The surface this nanobody covers on its target, a bacterial YlxR domain-containing protein, is mostly helical. It takes in a helical stretch near the end of the chain, the short tail that follows, and one face of an earlier helix.

Target sequence: MEPVRTCVGCRTRAPRSSLLRIVARDGALVIDEKAVLPGRGAWVHDTDRCVSTALQRRAFGRALRVATPLDTAALDARTTRESLQRNG

Starting nanobody: QVQLVESGGGLVQAGGSLRLSCAASGYTDSIHATGWFRQAPGKEREGVAAMILSTDTELYADSVKGRFTISRDKGKNTVYLQMDSLKPEDTATYYCAAILKGSESYKFSHWGQGTQVTVSS

Predicted starting complex, target first:
């Protein structure tokens, strides 16, 4: 049986392999593309909607158990780059 | 409401330079990112460059890296696209566009009317 995780954006359960793993490092969100970095992870569908919703709701800090604000620049850049590549 | 107006287009010889301006007005504090797109006749619109305004993060399409530079003037609510080493294949209508803060999908939702750039060989 494949492990499932809850997407922090849409709050639905999905196979772990269908989700993007995010970790906190040095006060910043880090995208763990291969799901190999140590520590607690937060999981999100790799879609603009789910990532945007999680950022807007500040869901990553809650899921990662981090009380201080986290730098979201890596995810902001990822979503903006994808919008640029998809013609808006 | 946010409005965007492009300027600075024109006719230039291959190898030359142009600087495009995107002037924003209205609720400009609502802008998360400003981008440049281009569309040549008979082709699909393509993304060229973007800037995330809170961090001045610069993003570029591979086809323009090293030749184009995006920048901004915070005091004038204006984003620039410096285009150097221009090639005939850069010929297109160039559009400025914006992603607004709080956007559910991070889509470029507000667009200018476009400015023509023509690069002669």
């Amino acid at each position: 049986m494949e492990p499932v995780r809850t997407c922090v954006g849409c709050r639905t359960r999905a196979p772990r392999s269908s989700l993007l793993r995010i970790v906190a490092r040095d006060g910043a969100l880090v995208i763990d593309e291969k799901a190999v970095l140590p520590g607690r992870g937060a999981w999100v569908h790799d879609t603009d909607r789910c990532v945007s919703t999680a950022l807007q709701r500040r869901a990553f800090g809650r899921a990662l158990r981090v009380a201080t604000p986290l730098d979201t620049a890596a995810l902001d850049a990822r979503t903006t780059r994808e919008s640029l590549q998809r013609n808006g | 409401q946010v409005q965007l107006v492009e300027s600075g287009g024109g006719l230039v010889q291959a190898g030359g330079s142009l600087r495009l301006s995107c002037a924003a007005s209205g609720y400009t504090d609502s802008i998360h990112a400003t981008g440049w797109f281009r569309q040549a006749p008979g082709k699909e619109r393509e993304g060229v460059a973007a800037m995330i305004l809170s961090t001045d993060t610069e993003l570029y399409a591979d086809s323009v890296k090293g030749r184009f530079t995006i920048s901004r003037d915070k005091g004038k609510n204006t984003v620039y696209l410096q285009m150097d080493s221009l090639k005939p294949e850069d010929t297109a209508t160039y559009y400025c566009a914006a992603i607004l803060k709080g956007s559910e999908s991070y889509k470029f939702s507000h667009w200018g009317q476009g400015t023509q750039v023509t690069v002669s060989s």

Residues are numbered sequentially along each chain, not by an antibody scheme. At the start, the binder's H32 in CDR1 and A50, I52 and L59 in CDR2 lie along the later helical stretch, from target D76 to L84. Framework residues F37, R45, G47 and W111 meet the tail at N87 and G88, while CDR3 reaches across to target R49, S52 and L55.

All the structures and outcomes here come from computer models of the interface, and none was measured in a lab. Each candidate is compared with the parent sequence, the best design up to that point, and its replacements are kept only if it scores higher.

What happens when the binder takes A50T and Y106L together? The candidate scores far below the parent sequence. A50 rests against target L84. Y106 touches target S52, L55 and T79 and hydrogen-bonds to D76, with a backbone hydrogen bond to S83. After the replacements, the nanobody cannot be placed reliably. Leucine lacks tyrosine's reach and hydroxyl, and threonine may crowd L84, but either could be responsible.

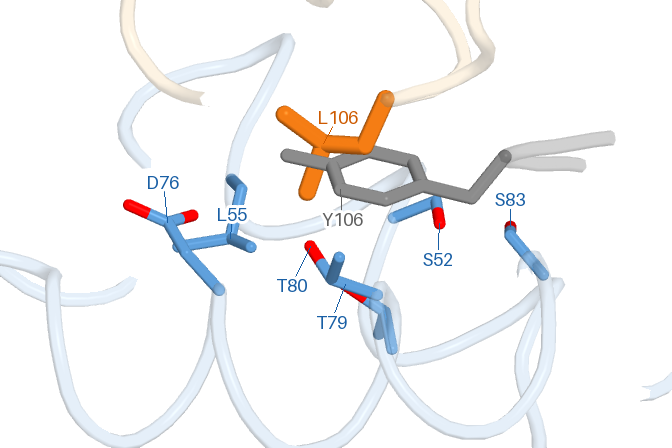
Y106L among target S52, L55, D76, T79 and S83, with the old side chain gray, the new one orange and target residues blue. Throughout, dashed lines are the polar contacts of just the one model drawn; only those that persist from model to model count as bonds in the text.

How do two glutamates in CDR3, S103E and Y106E, fare? They score about level with the parent sequence. Where S103 only brushes target S52, E103 makes a backbone hydrogen bond to Q56. E106 keeps the backbone bond to S83 but trades tyrosine's other contacts for one with target D48, and binder E104 loses its backbone bond to S52. The gains and losses may cancel.

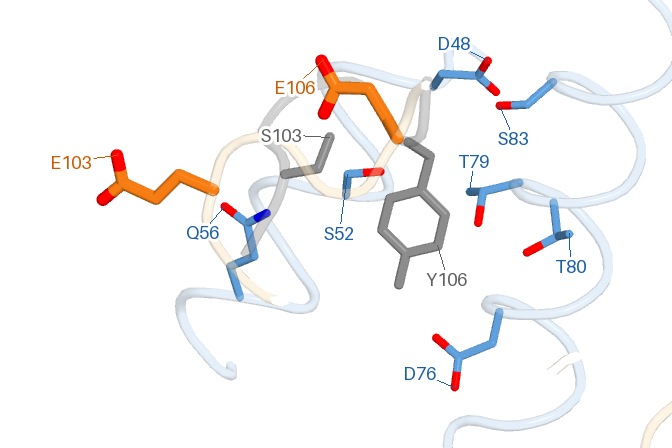
Y106E and S103E with target D48, S52, Q56, D76 and S83.

Does G102H, which adds a side chain to CDR3, make a difference? The modelled interface is about as good as before. Glycine grazes target Q56, and histidine finds no lasting partner, so the added ring seems to have little to do.

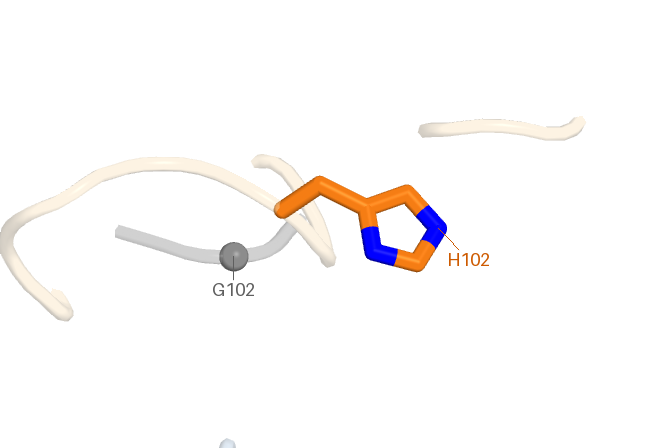
G102H, with no target residue near enough to be drawn.

What about H32K paired with L59W? The modelled interface deteriorates. H32 sits against target D76, whereas lysine hardly reaches it despite the opposite charge. In CDR2, tryptophan keeps leucine's contact with target R81 but exchanges T80 for A77. Elsewhere, binder I99 and F108 gain contacts with T80 and L84 respectively, and E104 loses its backbone bond to S52. Looser packing at D76 is one possible cause, though the two replacements cannot be separated.

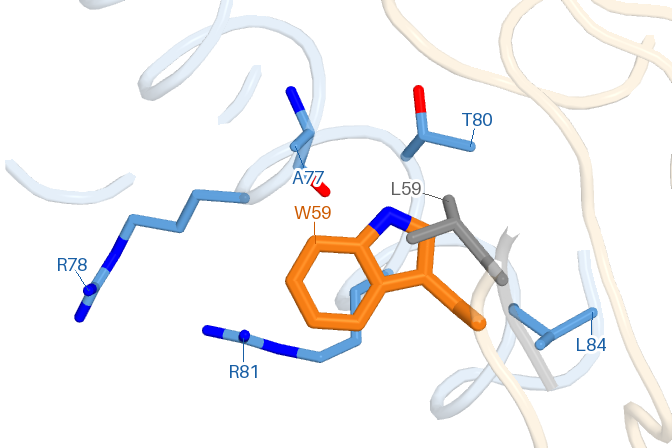
L59W beside target A77, R78, T80, R81 and L84.

Where do H32F and S103V take the design? This candidate scores above the parent sequence and takes its place. Phenylalanine lies against target D76 as histidine did, and binder Y106 now packs against that aspartate too. V103 exchanges a faint touch on target S52 for a backbone hydrogen bond to Q56. A snugger fit around D76 or a better-positioned loop could explain the gain, and both replacements are carried forward.

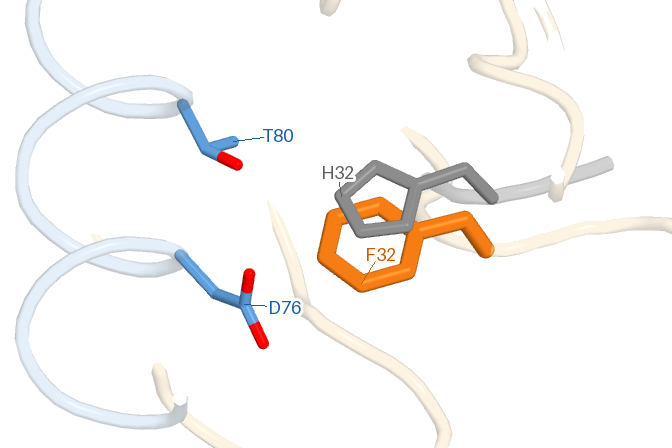
H32F next to target D76 and T80.

What does T57I do in CDR2? It leaves the score essentially unchanged. Threonine skims target A77, and isoleucine skims both A73 and A77. The position appears too peripheral for a more hydrophobic side chain to bury much surface.

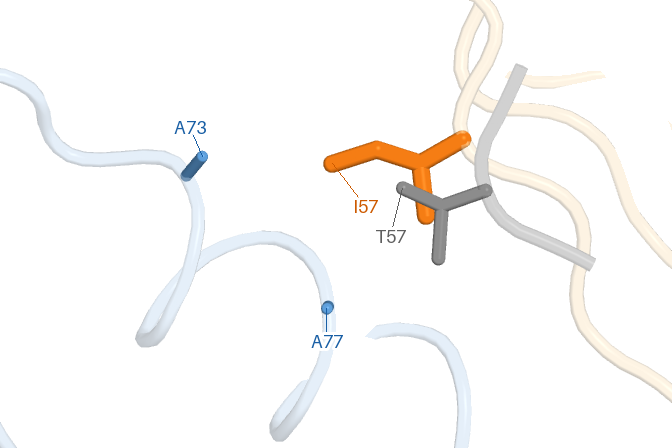
T57I near target A73 and A77.

How does the design respond to Y106R? The modelled interface improves, and R106 joins the parent sequence. Tyrosine's hydrogen bond to target D76 becomes a salt bridge. Arginine gives up the packing against S52 and L55, but retains the contacts with T79 and S83 and adds a hydrogen bond to T79 and a backbone one to D48. Its neighbours adjust as well: binder S105 hydrogen-bonds to D48, and E104 settles against T53 and Q56 while losing its backbone bond to S52. A long, positively charged side chain plausibly suits this acidic region between the helices.

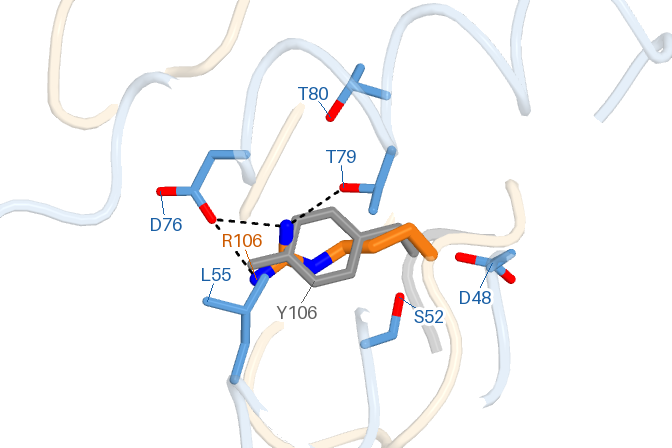
Y106R among target D48, S52, L55, D76 and T79.

Does swapping a methyl for a hydroxyl with V103T matter? The candidate scores on a par with the parent sequence, so valine stays. In this background V103 makes only glancing contact with target Q56, and threonine does little more, brushing S52 and Q56. With so little contact, polarity probably counts for little.

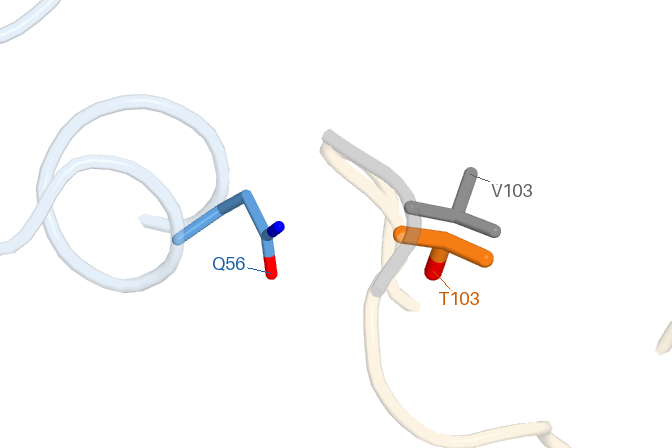
V103T beside target Q56.

What comes of E104W with S105K? The pair scores below the parent sequence. In the parent, E104 lies against target T53 and Q56 and forms a salt bridge with R57, while S105 hydrogen-bonds to D48. Neither new side chain holds a steady contact. Lysine might look like a natural partner for D48, but opposite charges help only if the geometry brings them together.

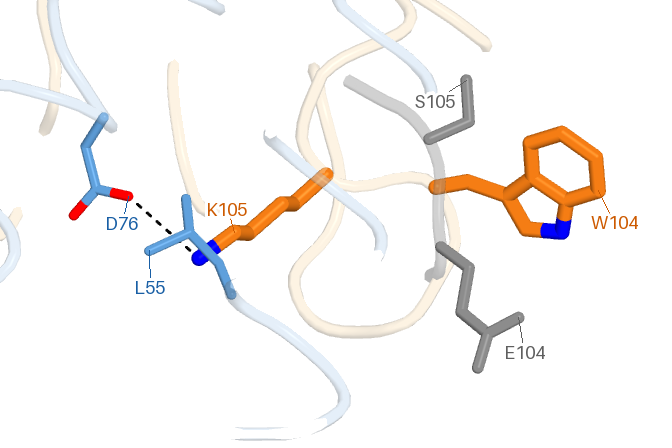
E104W and S105K with target L55 and D76, the old binder laid onto the new pose.

And if S105T is combined with R106Q? The modelled interface deteriorates sharply. Glutamine still touches target T79 and keeps the backbone bond to S83, but the D76 salt bridge and the hydrogen bonds to D48 and T79 disappear. T105 merely grazes S52 where serine bonded to D48, and binder E104 lets go of T53, Q56 and R57. Losing the charge may unseat this whole part of CDR3, although the pair does not isolate that effect.

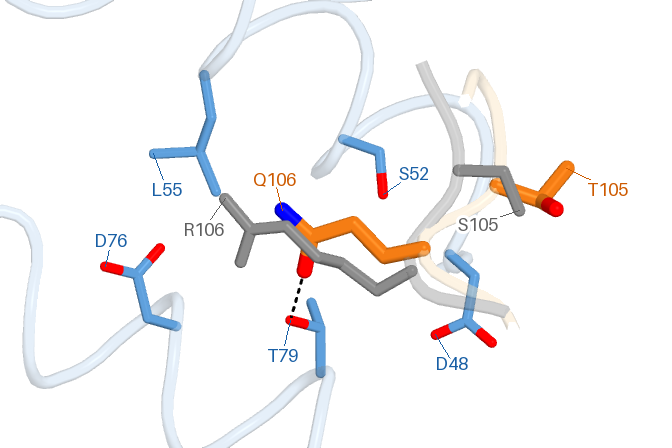
R106Q and S105T with target D48, S52, D76 and T79.

How does the loop take a proline, as in E104P? The score stays about where it was. Proline keeps the contact with target T53 and drops those with Q56 and R57. Binder G102 gains a backbone hydrogen bond to Q56, while R106 loses its hydrogen bond to T79. The salt bridge to R57 therefore looks dispensable, or at least easy to offset.

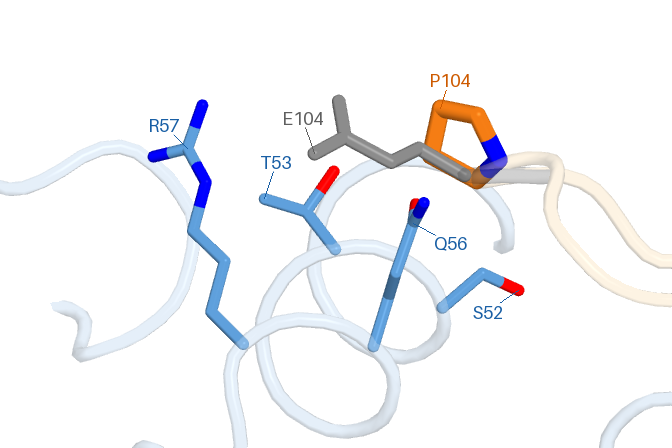
E104P facing target S52, T53, Q56 and R57.

What is the effect of G102A together with F108N? This candidate scores far below the parent sequence. Position 102 only grazes target Q56 with either residue. F108, however, rests on target S83 and G88, and asparagine keeps neither contact. Binder F37 also parts from G88, R45 loses a hydrogen bond to the N87 backbone and E104 leaves T53, though L59 picks up A77. The pattern suggests that the phenyl ring helps hold the target's tail against the framework.

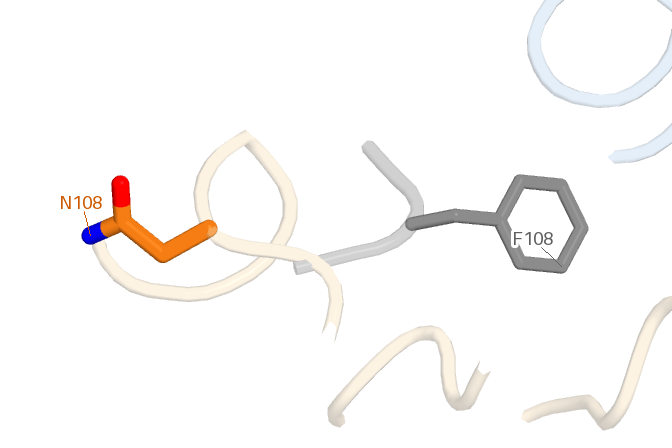
F108N, with the old binder laid onto the new pose and no target residue close enough to draw.

What follows from I99H, near the base of CDR3? The modelled interface deteriorates severely. Isoleucine is only lightly in touch with target T80, whereas histidine presses against it and forms a hydrogen bond. Binder F32 and F108 gain contacts too, but I52 loses D76 and T80, and L59 loses T80. The ring seems to make its own contacts at the cost of displacing CDR2 from the helix.

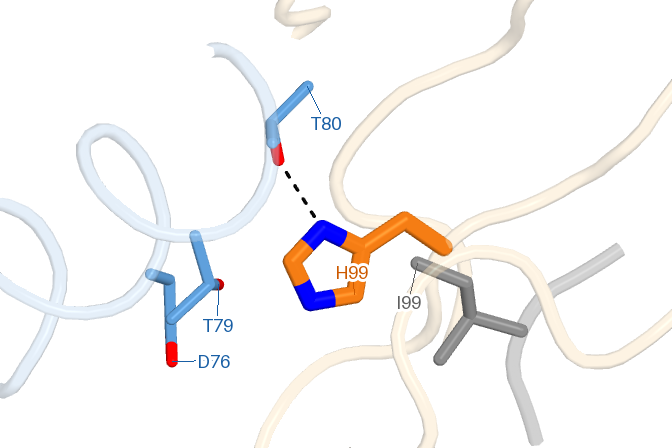
I99H beside target D76, T79 and T80.

How do two threonines, V103T and S105T, compare? They score above the parent sequence, and both are kept. Position 103 still just brushes target Q56. T105 trades serine's hydrogen bond to D48 for packing against D48 and R49, while binder E104 comes away from T53 and Q56. Since V103T alone makes little difference in the same parent, the gain probably depends on the extra methyl at 105, alone or in concert with T103.

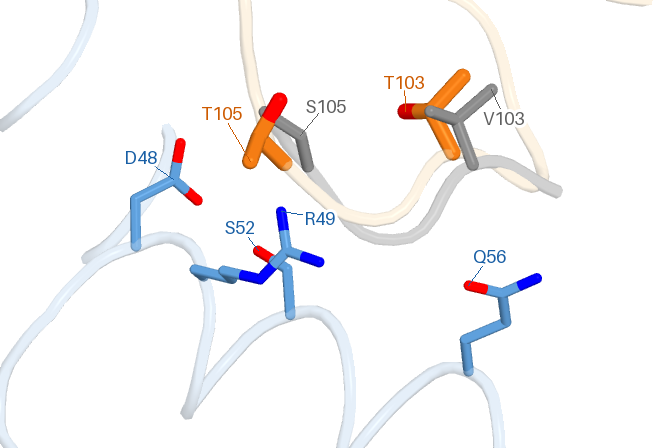
S105T and V103T along target D48, R49, S52 and Q56.

What do A33N and L59F bring? The result scores far below the parent sequence. N33 hydrogen-bonds to target T80, which alanine scarcely reaches, and F59 adds A77 to leucine's contacts with T80 and R81. Yet binder I52 loses T80, and R106 loses its backbone bond to D48 and its hydrogen bond to T79, gaining a backbone bond to S52 instead. Added bulk along the helix may shift the nanobody away from more useful contacts.

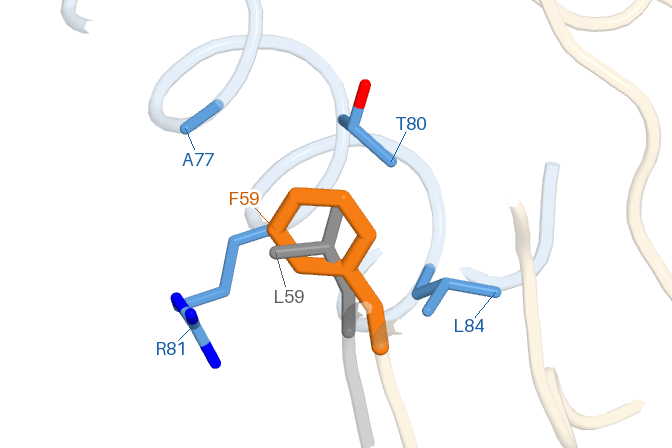
L59F with target A77, T80, R81 and L84.

Where does I99Y leave the design? The modelled interface deteriorates by a wide margin. Tyrosine leans on target T80, where isoleucine only skims T80 and S83. Farther along CDR3, R106 loses its salt bridge to D76 and swaps its backbone bond to D48 for simple packing, and T105 loses R49. As with histidine, a ring here appears to disturb contacts elsewhere.

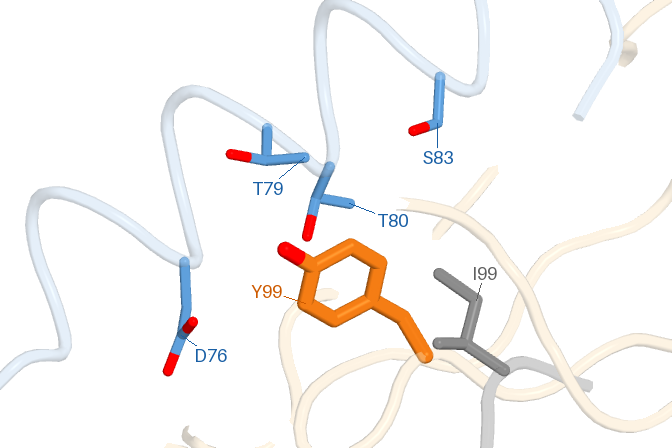
I99Y near target D76, T79, T80 and S83.

What happens with I99N and F108I? The candidate scores far below the parent sequence. In the parent, I99 sits lightly by target T80 and S83, and F108 lies on S83 and G88. The new sequence yields no trustworthy arrangement of the complex, so there are no new contacts to explain the drop. Disrupted hydrophobic packing at the base of CDR3 is a reasonable guess.

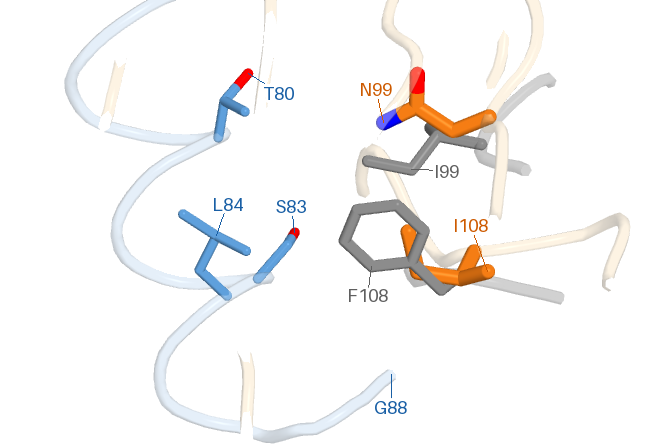
F108I and I99N with target T80, S83, L84 and G88.

The best design overall carries H32F, S103T (by way of valine), S105T and Y106R. It scores far above the starting nanobody, and its interface is predicted with confidence.

Final sequence: QVQLVESGGGLVQAGGSLRLSCAASGYTDSIFATGWFRQAPGKEREGVAAMILSTDTELYADSVKGRFTISRDKGKNTVYLQMDSLKPEDTATYYCAAILKGTETRKFSHWGQGTQVTVSS

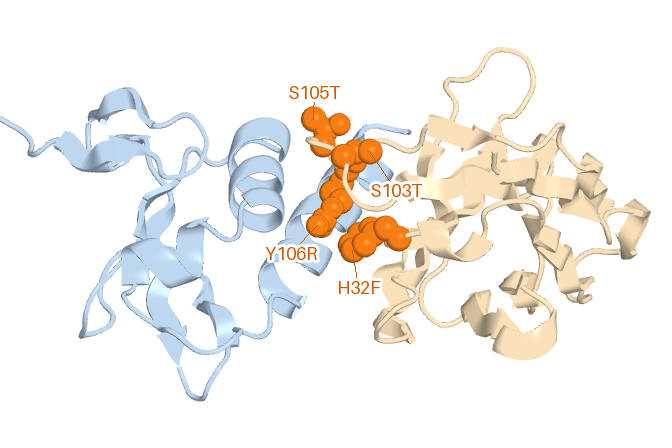
The whole final complex, with the target pale blue, the binder pale orange and the side chains that differ from the start as orange spheres.

So what does this target want from a binder? The predictions favor arginine at binder position 106, where it pairs with target D76 and also reaches D48, T79 and S83. Next door at 105, they favor a compact threonine against target D48 and R49, at least when that arginine is present. A ring at 32 packs on D76, with phenylalanine arriving as half of a favorable pair. Binder A50, I52 and L59 supply modestly sized hydrophobic side chains along the later helix. The aromatic F37, F108 and W111 cradle the tail, and R45 and G47 hydrogen-bond to target N87, although the framework residues and I52 are never varied.

Binder positions 57, 102, 103 and 104 each tolerate a single replacement with little effect. The models argue most directly against rings at 99, where isoleucine is best retained. With less certainty, because the replacements come in pairs, they also disfavor extra bulk at 33, 50 and 59, lysine at 32 or 105, tryptophan at 104, leucine or glutamine at 106, and removing the ring at 108. Around target T80 in particular, they favor preserving the existing fit over adding a hydrogen bond.